Designing a minibinder for a DUF2922 domain-containing protein

A phenylalanine on a loop of the target offers a binder two kinds of grip: an oily ring to pack against and, on either side of it, backbone available for hydrogen bonds. The target is a DUF2922 domain-containing protein from Secundilactobacillus odoratitofui, and the starting design is a 77-residue minibinder.

Target sequence: MTMIPIIDSLTATLQLRFKDDEGKLHTFSFPKAAQDLPSDTVGEAMKTIAELNLFTRNGTQLYRKPVSGAYVNIKTNTIYSA

Starting design: SSSSDEINKKLLKGLSIFDKFAKDGLDEQIEYAKKLIKKKKGKKIKIETDEDEITAEKFIELIIKKLEEEIEEEEEE

Computed backbone of the complex, before any changes:
Amino acid sequence: MTMIPIIDSLTATLQLRFKDDEGKLHTFSFPKAAQDLPSDTVGEAMKTIAELNLFTRNGTQLYRKPVSGAYVNIKTNTIYSA
Amino acid sequence: SSSSDEINKKLLKGLSIFDKFAKDGLDEQIEYAKKLIKKKKGKKIKIETDEDEITAEKFIELIIKKLEEEIEEEEEE
């Protein structure tokens, strides 16, 4: 049995991806980000986050090397609800 | 060794970026964090986390908690 979606949503998260000192990826996200941020503005923000060097795990700096920034769009169509 | 003024300037710059990026009403939390930064002696802060992903809201929360701990320790003799 298929029901018409009850709740539809569209969310856009700005995800900033960094490599740590071991080359693993870590994500810094803004779930309610301002839309249409210029690329240069995002790049400067990522450099600032890396320079802050605030977060560690077992002595490894997590947000060390900027890799990419992206808006991730998620559309949810609920097709069944109990 | 790092200059205390330079460390505080980097923290203030980081908080101002989050104010620009986030539209979810973090203004009061960001302003409070800036006040705490102006009170501390400029020691480096480090936050240990097990999370592979951190949101801006969680980031501000962790910074405020760490700054409060650092200020309390600095004011004790």

The structures and every effect on binding described here are computed judgements about a modelled interface, not measurements.

That loop residue is the target's Phe55, and the binder's Ile47, Thr49, Ile54, Phe59 and Leu62 gather around it. Nearby, the binder's first helix lies against the target's helix, with binder Phe21 nestled among target Leu14, Phe30, Leu37, Thr41, Val42 and Ala45. Every replacement below is in the binder, and each mutant is built on and compared with the parent, the best design so far.

Mutant 1. The replacement p.Glu73Lys reverses a charge in the third helix, where the glutamate has no steady contact with the target. It makes predicted binding no different. The lysine finds no partner either, so this charge probably sits too far away to matter. The starting design remains the parent.

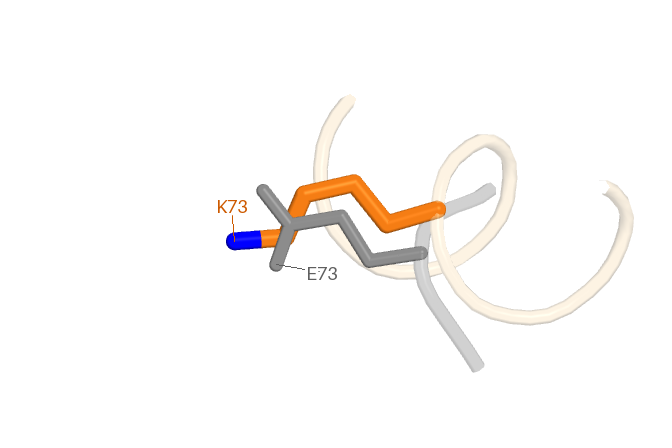
Close-up of p.Glu73Lys, with no target residue near enough to draw; in the close-ups, old side chains are gray, new ones orange and target residues blue. Throughout, dashed lines are the polar contacts of just the one model drawn; the text follows the consensus of the predictions, so the two can differ.

Mutant 2. In p.Lys10Leu/p.Ala56Pro, the first-helix lysine only grazes target Glu51 and Leu52. The alanine, at the start of the third helix, packs against target Phe30 and shares a backbone hydrogen bond with target Ser29. I'd call the pair a predicted winner for binding, and it becomes the parent. The new leucine settles against both residues that the lysine grazed, plausibly giving a better nonpolar fit. The proline keeps the Phe30 contact but, having no amide hydrogen, gives up the bond; it may compensate by stiffening the start of the helix. Binder Asp52 also loses its backbone bond to target Thr27. Neither replacement is tested alone, so the credit stays with the pair.

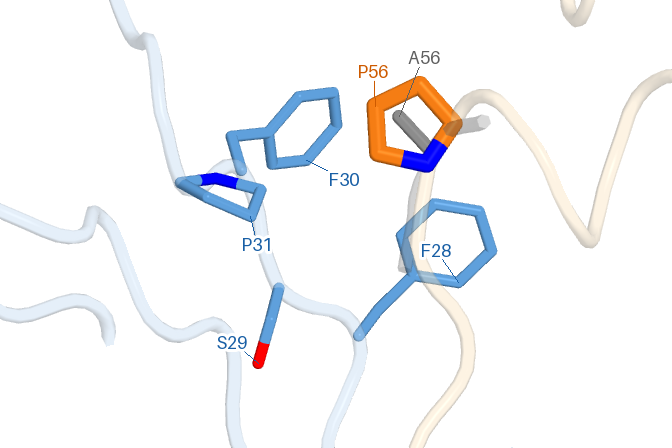
Close-up of p.Ala56Pro with target Phe28, Ser29, Phe30 and Pro31.

Mutant 3. Next is p.Ile54Leu/p.Ile63Leu. In the parent, the binder's loop residue Ile54 makes backbone bonds to target Thr27 and Ser29 and packs against target Phe28 and Tyr63. Binder Ile63, in the third helix, rests on target Leu54. The pair is predicted to strengthen binding and is carried forward. The leucine at 54 keeps its predecessor's contacts and also reaches target Phe55, while the one at 63 has no steady contact. Moving the side chain's branch outward may help position 54 fit among the three rings, though the two effects cannot be separated.

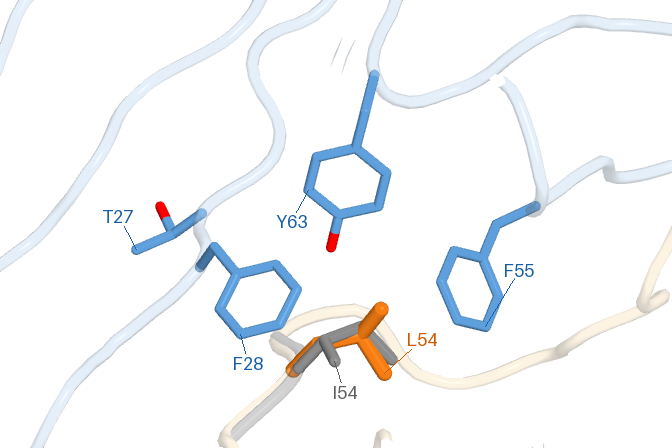
Close-up of p.Ile54Leu with target Thr27, Phe28, Phe55 and Tyr63.

Mutant 4. Both parts of p.Lys46Ser/p.Thr49Leu lie in the binder loop that runs alongside the target's loop. The lysine hydrogen-bonds to the backbone of target Asn53. The threonine touches target Phe55, and its backbone bonds to target Thr56 and Arg57. The predicted affinity is an improvement over the parent, and both replacements are kept. The serine loses the Asn53 bond and only brushes target Leu54 and Thr56. The leucine preserves the threonine's contacts and adds target Leu62 and Tyr63. A longer, nonpolar side chain covering this oily patch is a likely explanation, although the serine may contribute too.

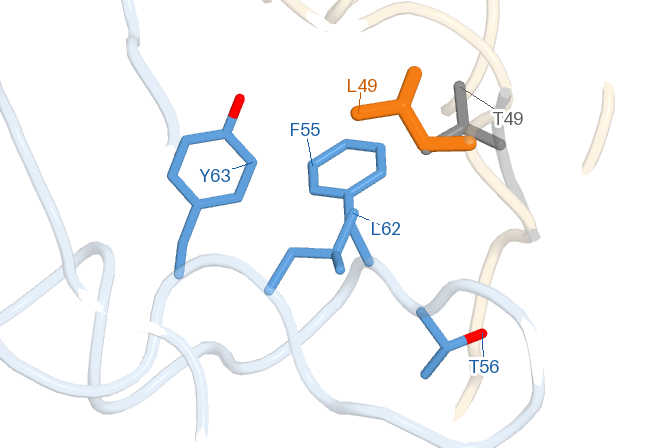
Close-up of p.Thr49Leu with target Phe55, Thr56, Leu62 and Tyr63.

Mutant 5. The single replacement p.Phe18Ile removes a first-helix ring that packs against target Phe28 and Phe30. Relative to the parent, it makes the design a better predicted binder, and it is adopted. The isoleucine touches the same two rings. Elsewhere, binder Lys23 regains a backbone bond to target Lys32 and binder Ile47 packs against target Leu54, while binder Leu11 and Ile17 lose some packing. A smaller aliphatic side chain may let the binder seat more comfortably, but these mixed changes do not establish the cause.

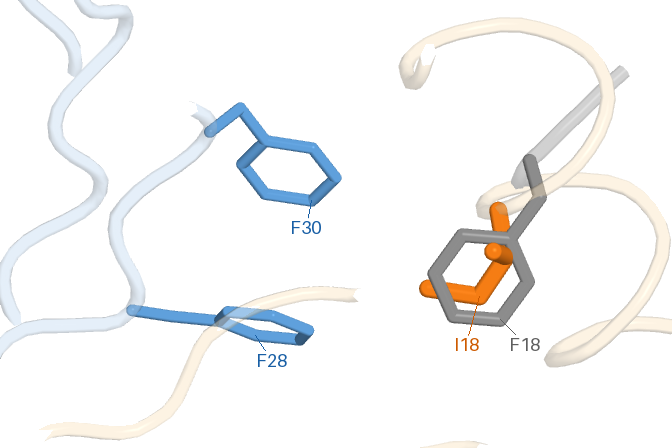
Close-up of p.Phe18Ile with target Phe28 and Phe30.

Mutant 6. The pair p.Lys23Ala/p.Leu54Tyr alters two loop positions. Binder Lys23 makes that backbone bond to target Lys32 and packs against target Ala34. Binder Leu54 sits among target Phe28, Phe55 and Tyr63, with a backbone bond to target Ser29. The pair makes predicted binding far weaker and is discarded. The alanine loses the bond and only skims target residues 32 to 34. The tyrosine keeps Phe28 and Ser29 but loses Phe55 and Tyr63. The disturbance spreads: binder Ile18 leaves target Phe28, and binder Phe21 leaves target Thr41 and Val42 while gaining target Leu16. The tyrosine may be too bulky for a space that accepts isoleucine or leucine, but the loss of the lysine could share the blame.

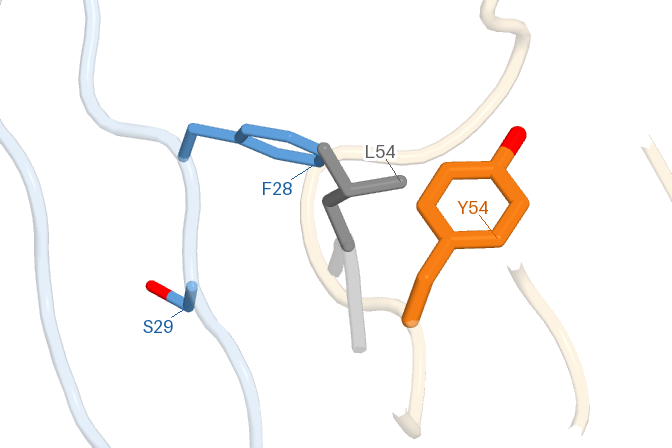
Close-up of p.Leu54Tyr with target Phe28 and Ser29, the old binder laid onto the new pose.

Mutant 7. The replacement p.Asp24Glu lengthens an acidic loop residue that lies against target Lys32. I'd call it neutral for predicted binding, and the parent stays. The glutamate makes the same contact without forming a salt bridge, so the extra reach appears to buy nothing.

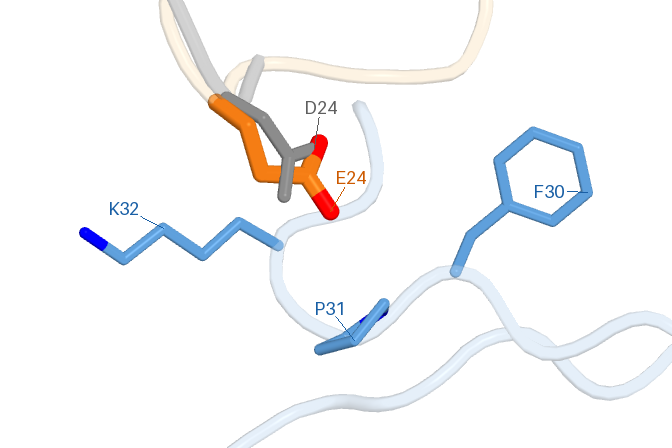
Close-up of p.Asp24Glu with target Phe30, Pro31 and Lys32.

Mutant 8. In p.Glu51Asp, the residue being shortened is a loop glutamate whose backbone hydrogen-bonds to target Arg57. The replacement leaves predicted binding unchanged and is not kept. The aspartate makes the same bond, as is reasonable for a contact that does not use the binder's side chain. Neighbouring binder Asp52 gains a salt bridge to Arg57, with no evident benefit.

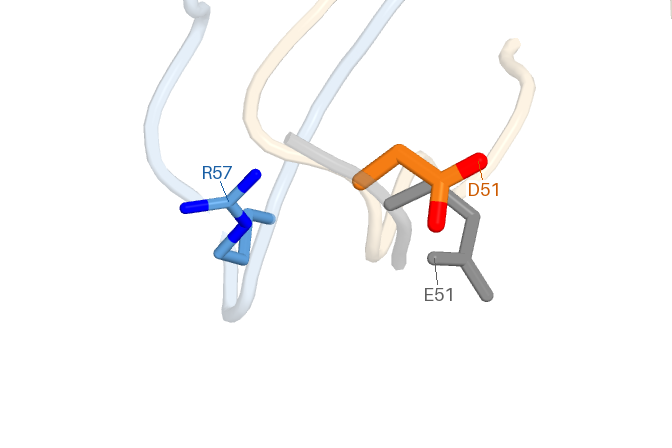
Close-up of p.Glu51Asp with target Arg57.

Mutant 9. One position along, p.Asp52Glu lengthens an aspartate that makes only glancing contact with target Arg57 in the parent. The predicted affinity shows no departure from the parent, which is retained. The glutamate engages the arginine just as loosely, perhaps because both flexible side chains are well served by water.

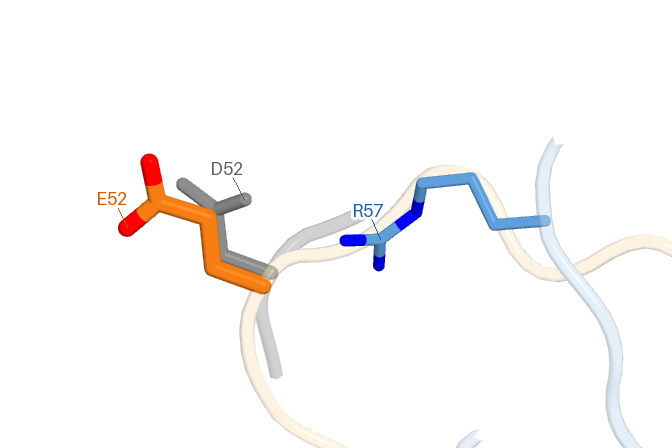
Close-up of p.Asp52Glu with target Arg57.

Mutant 10. The replacement p.Ser2Asn falls at the start of the first helix, where the serine has no steady target contact. Relative to the parent, it gives an equivalent predicted binder and is set aside. The asparagine is also out of reach. Target Leu54 trades contact with binder Ile47 for binder Leu11, which may simply be variation between predictions.

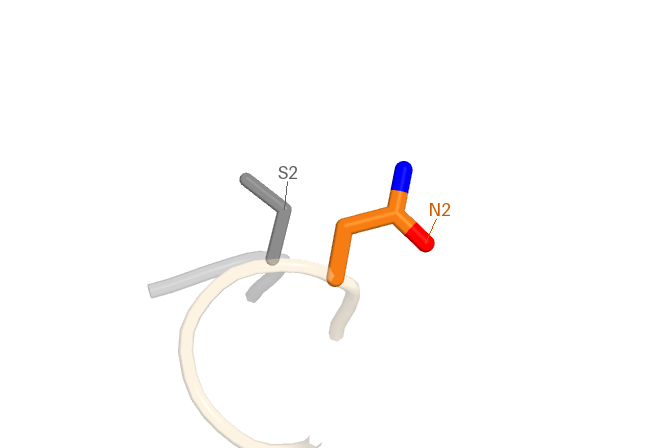
Close-up of p.Ser2Asn, with no target residue near enough to draw.

Mutant 11. For p.Ser46Ala/p.Leu63Trp, the parent's model shows binder Ser46 hydrogen-bonded to target Thr56 and binder Leu63 just brushing target Leu54. The pair makes predicted binding weaker and is dropped. The alanine has no hydroxyl, loses the bond and only grazes target Leu54. The tryptophan does pack against that leucine, but binder Ile47 no longer does. The missing bond, crowding by the large ring, or both could be responsible. A new contact does not guarantee a better interface.

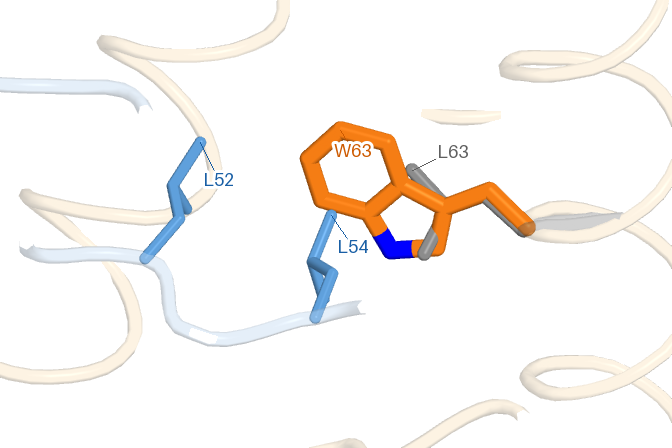
Close-up of p.Leu63Trp with target Leu52 and Leu54.

Mutant 12. The pair p.Glu6Arg/p.Asp24Glu changes a first-helix glutamate with no steady target contact, along with the aspartate beside target Lys32. I'd call it neutral for predicted binding, so the parent stands. The arginine forms a salt bridge with target Glu51, and the new glutamate stays against Lys32. A bridge at the edge of an interface may barely repay the cost of shedding water and pinning down a long side chain.

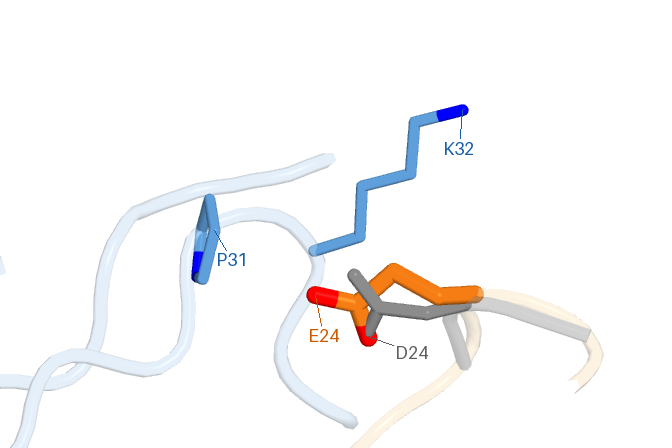
Close-up of p.Asp24Glu with target Pro31 and Lys32.

Mutant 13. In p.Ala22Ser/p.Ile60Val, the loop alanine packs against target Phe30, while the third-helix isoleucine has no steady target contact. The pair leaves predicted binding unchanged and is not adopted. The serine only lightly touches target Phe30 and Lys32, and the valine stays clear of the target. The alanine's small nonpolar contact seems dispensable.

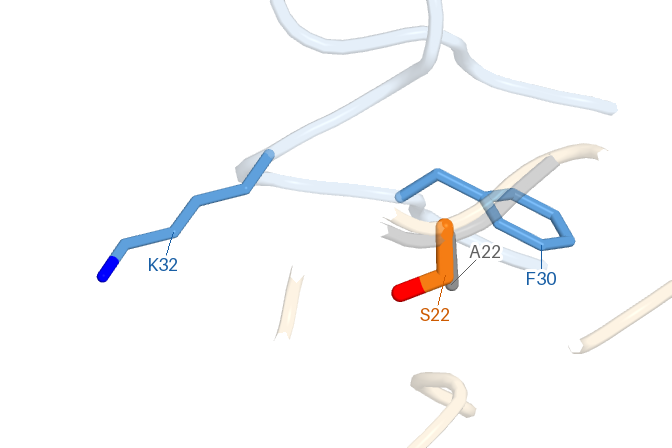
Close-up of p.Ala22Ser with target Phe30 and Lys32.

Mutant 14. The combination p.Ala22Ser/p.Asp24Glu alters the alanine on target Phe30 and the aspartate on target Lys32 together. Predicted affinity is level with the parent, which stays in place. Both new residues behave as before. Binder Asp52 bridges to target Arg57 and binder Pro56 touches target Phe28, without a net gain. These two loop positions appear to tolerate modest changes even in combination.

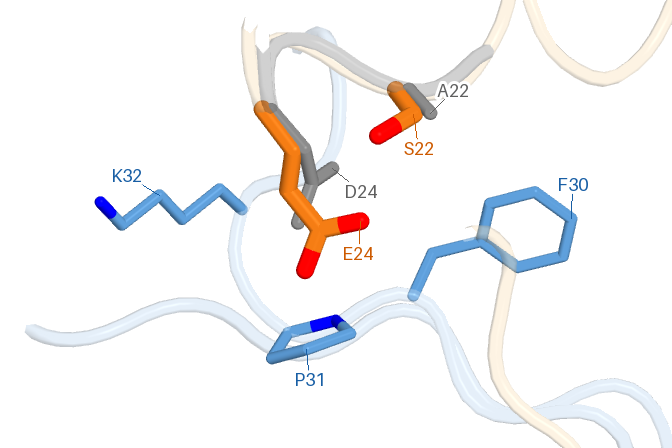
Close-up of p.Asp24Glu and p.Ala22Ser with target Phe30, Pro31 and Lys32.

Mutant 15. The pair p.Lys40Tyr/p.Ile60Val replaces a loop lysine and a third-helix isoleucine, neither in steady contact with the target. Relative to the parent, the mutant is an equivalent predicted binder and is not kept. Neither new side chain reaches the target, which probably explains why adding a ring achieves nothing. Binder Ile47 again slips off target Leu54, here at no apparent cost, so that loss alone is a poor explanation for mutant 11.

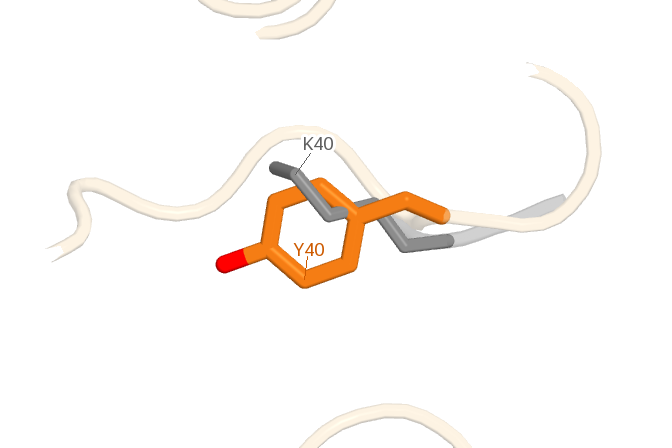
Close-up of p.Lys40Tyr, with no target residue near enough to draw.

Mutant 16. In p.Gly14Ala/p.Asp24Glu, the first-helix glycine skims target Thr48 and Leu52, and the aspartate lies against target Lys32. The pair makes predicted binding no different, and the parent is retained. The alanine's contacts are as faint as the glycine's, the glutamate stays on Lys32, and binder Ile18 loses target Phe30. There seems to be room for a methyl group at 14, but no evident reward for it.

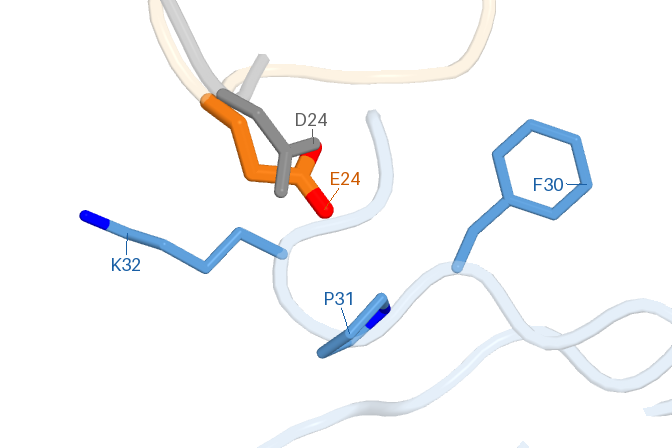
Close-up of p.Asp24Glu with target Phe30, Pro31 and Lys32.

Mutant 17. The pair p.Ile18Leu/p.Asp52Ser changes the isoleucine packed against target Phe28 and Phe30 and the aspartate loosely beside target Arg57. I'd call it neutral for predicted binding, and it is not carried forward. The leucine touches both rings more lightly, the serine has no steady contact, and binder Pro56 picks up target Phe28. This suggests that position 18 accepts either aliphatic shape and that the charge at 52 is not essential.

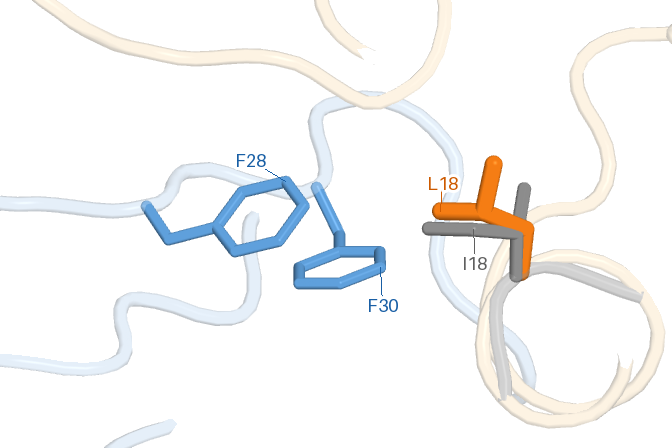
Close-up of p.Ile18Leu with target Phe28 and Phe30.

The best design overall is mutant 5, which carries p.Lys10Leu/p.Phe18Ile/p.Lys46Ser/p.Thr49Leu/p.Ile54Leu/p.Ala56Pro/p.Ile63Leu. It is predicted to bind far better than the starting design, and its interface is modelled with confidence.

Final design: SSSSDEINKLLLKGLSIIDKFAKDGLDEQIEYAKKLIKKKKGKKISIELDEDELTPEKFIELLIKKLEEEIEEEEEE

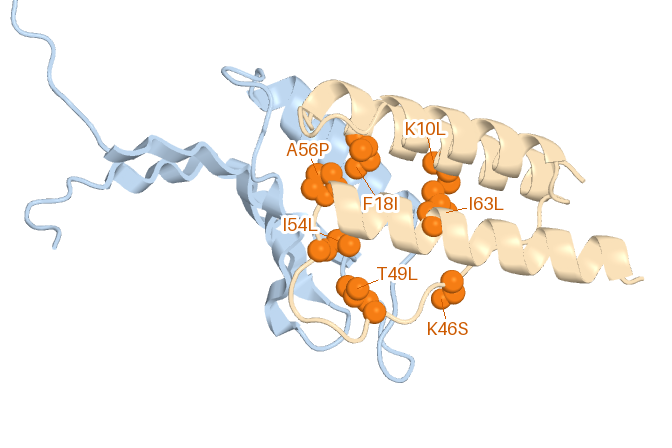
The whole final complex, with the target pale blue, the binder pale orange and the side chains that differ from the start shown as orange spheres.

For this target, the predictions favor medium-sized nonpolar side chains against its aromatic residues. Leucines at binder positions 49 and 54 cover target Phe55 and Tyr63, while isoleucine at 18, with leucine apparently tolerated, meets target Phe28 and Phe30. Leucine at 10 lies against the target's helix, and proline at 56 rests on target Phe30. Only the gain at 18 is isolated; the others come in pairs. Binder Phe21, Ile47 and Phe59 also make extensive contacts, though none is varied.

The predictions also favor keeping the backbone bonds from binder positions 23, 47, 49 and 54, along with a serine at 46. They caution against large rings at 54 and 63 and against alanine at 23 and 46, bearing in mind that these too are tested only in pairs. Adjusting charges at the rim, or changing residues that never reach the target, brings no predicted gain.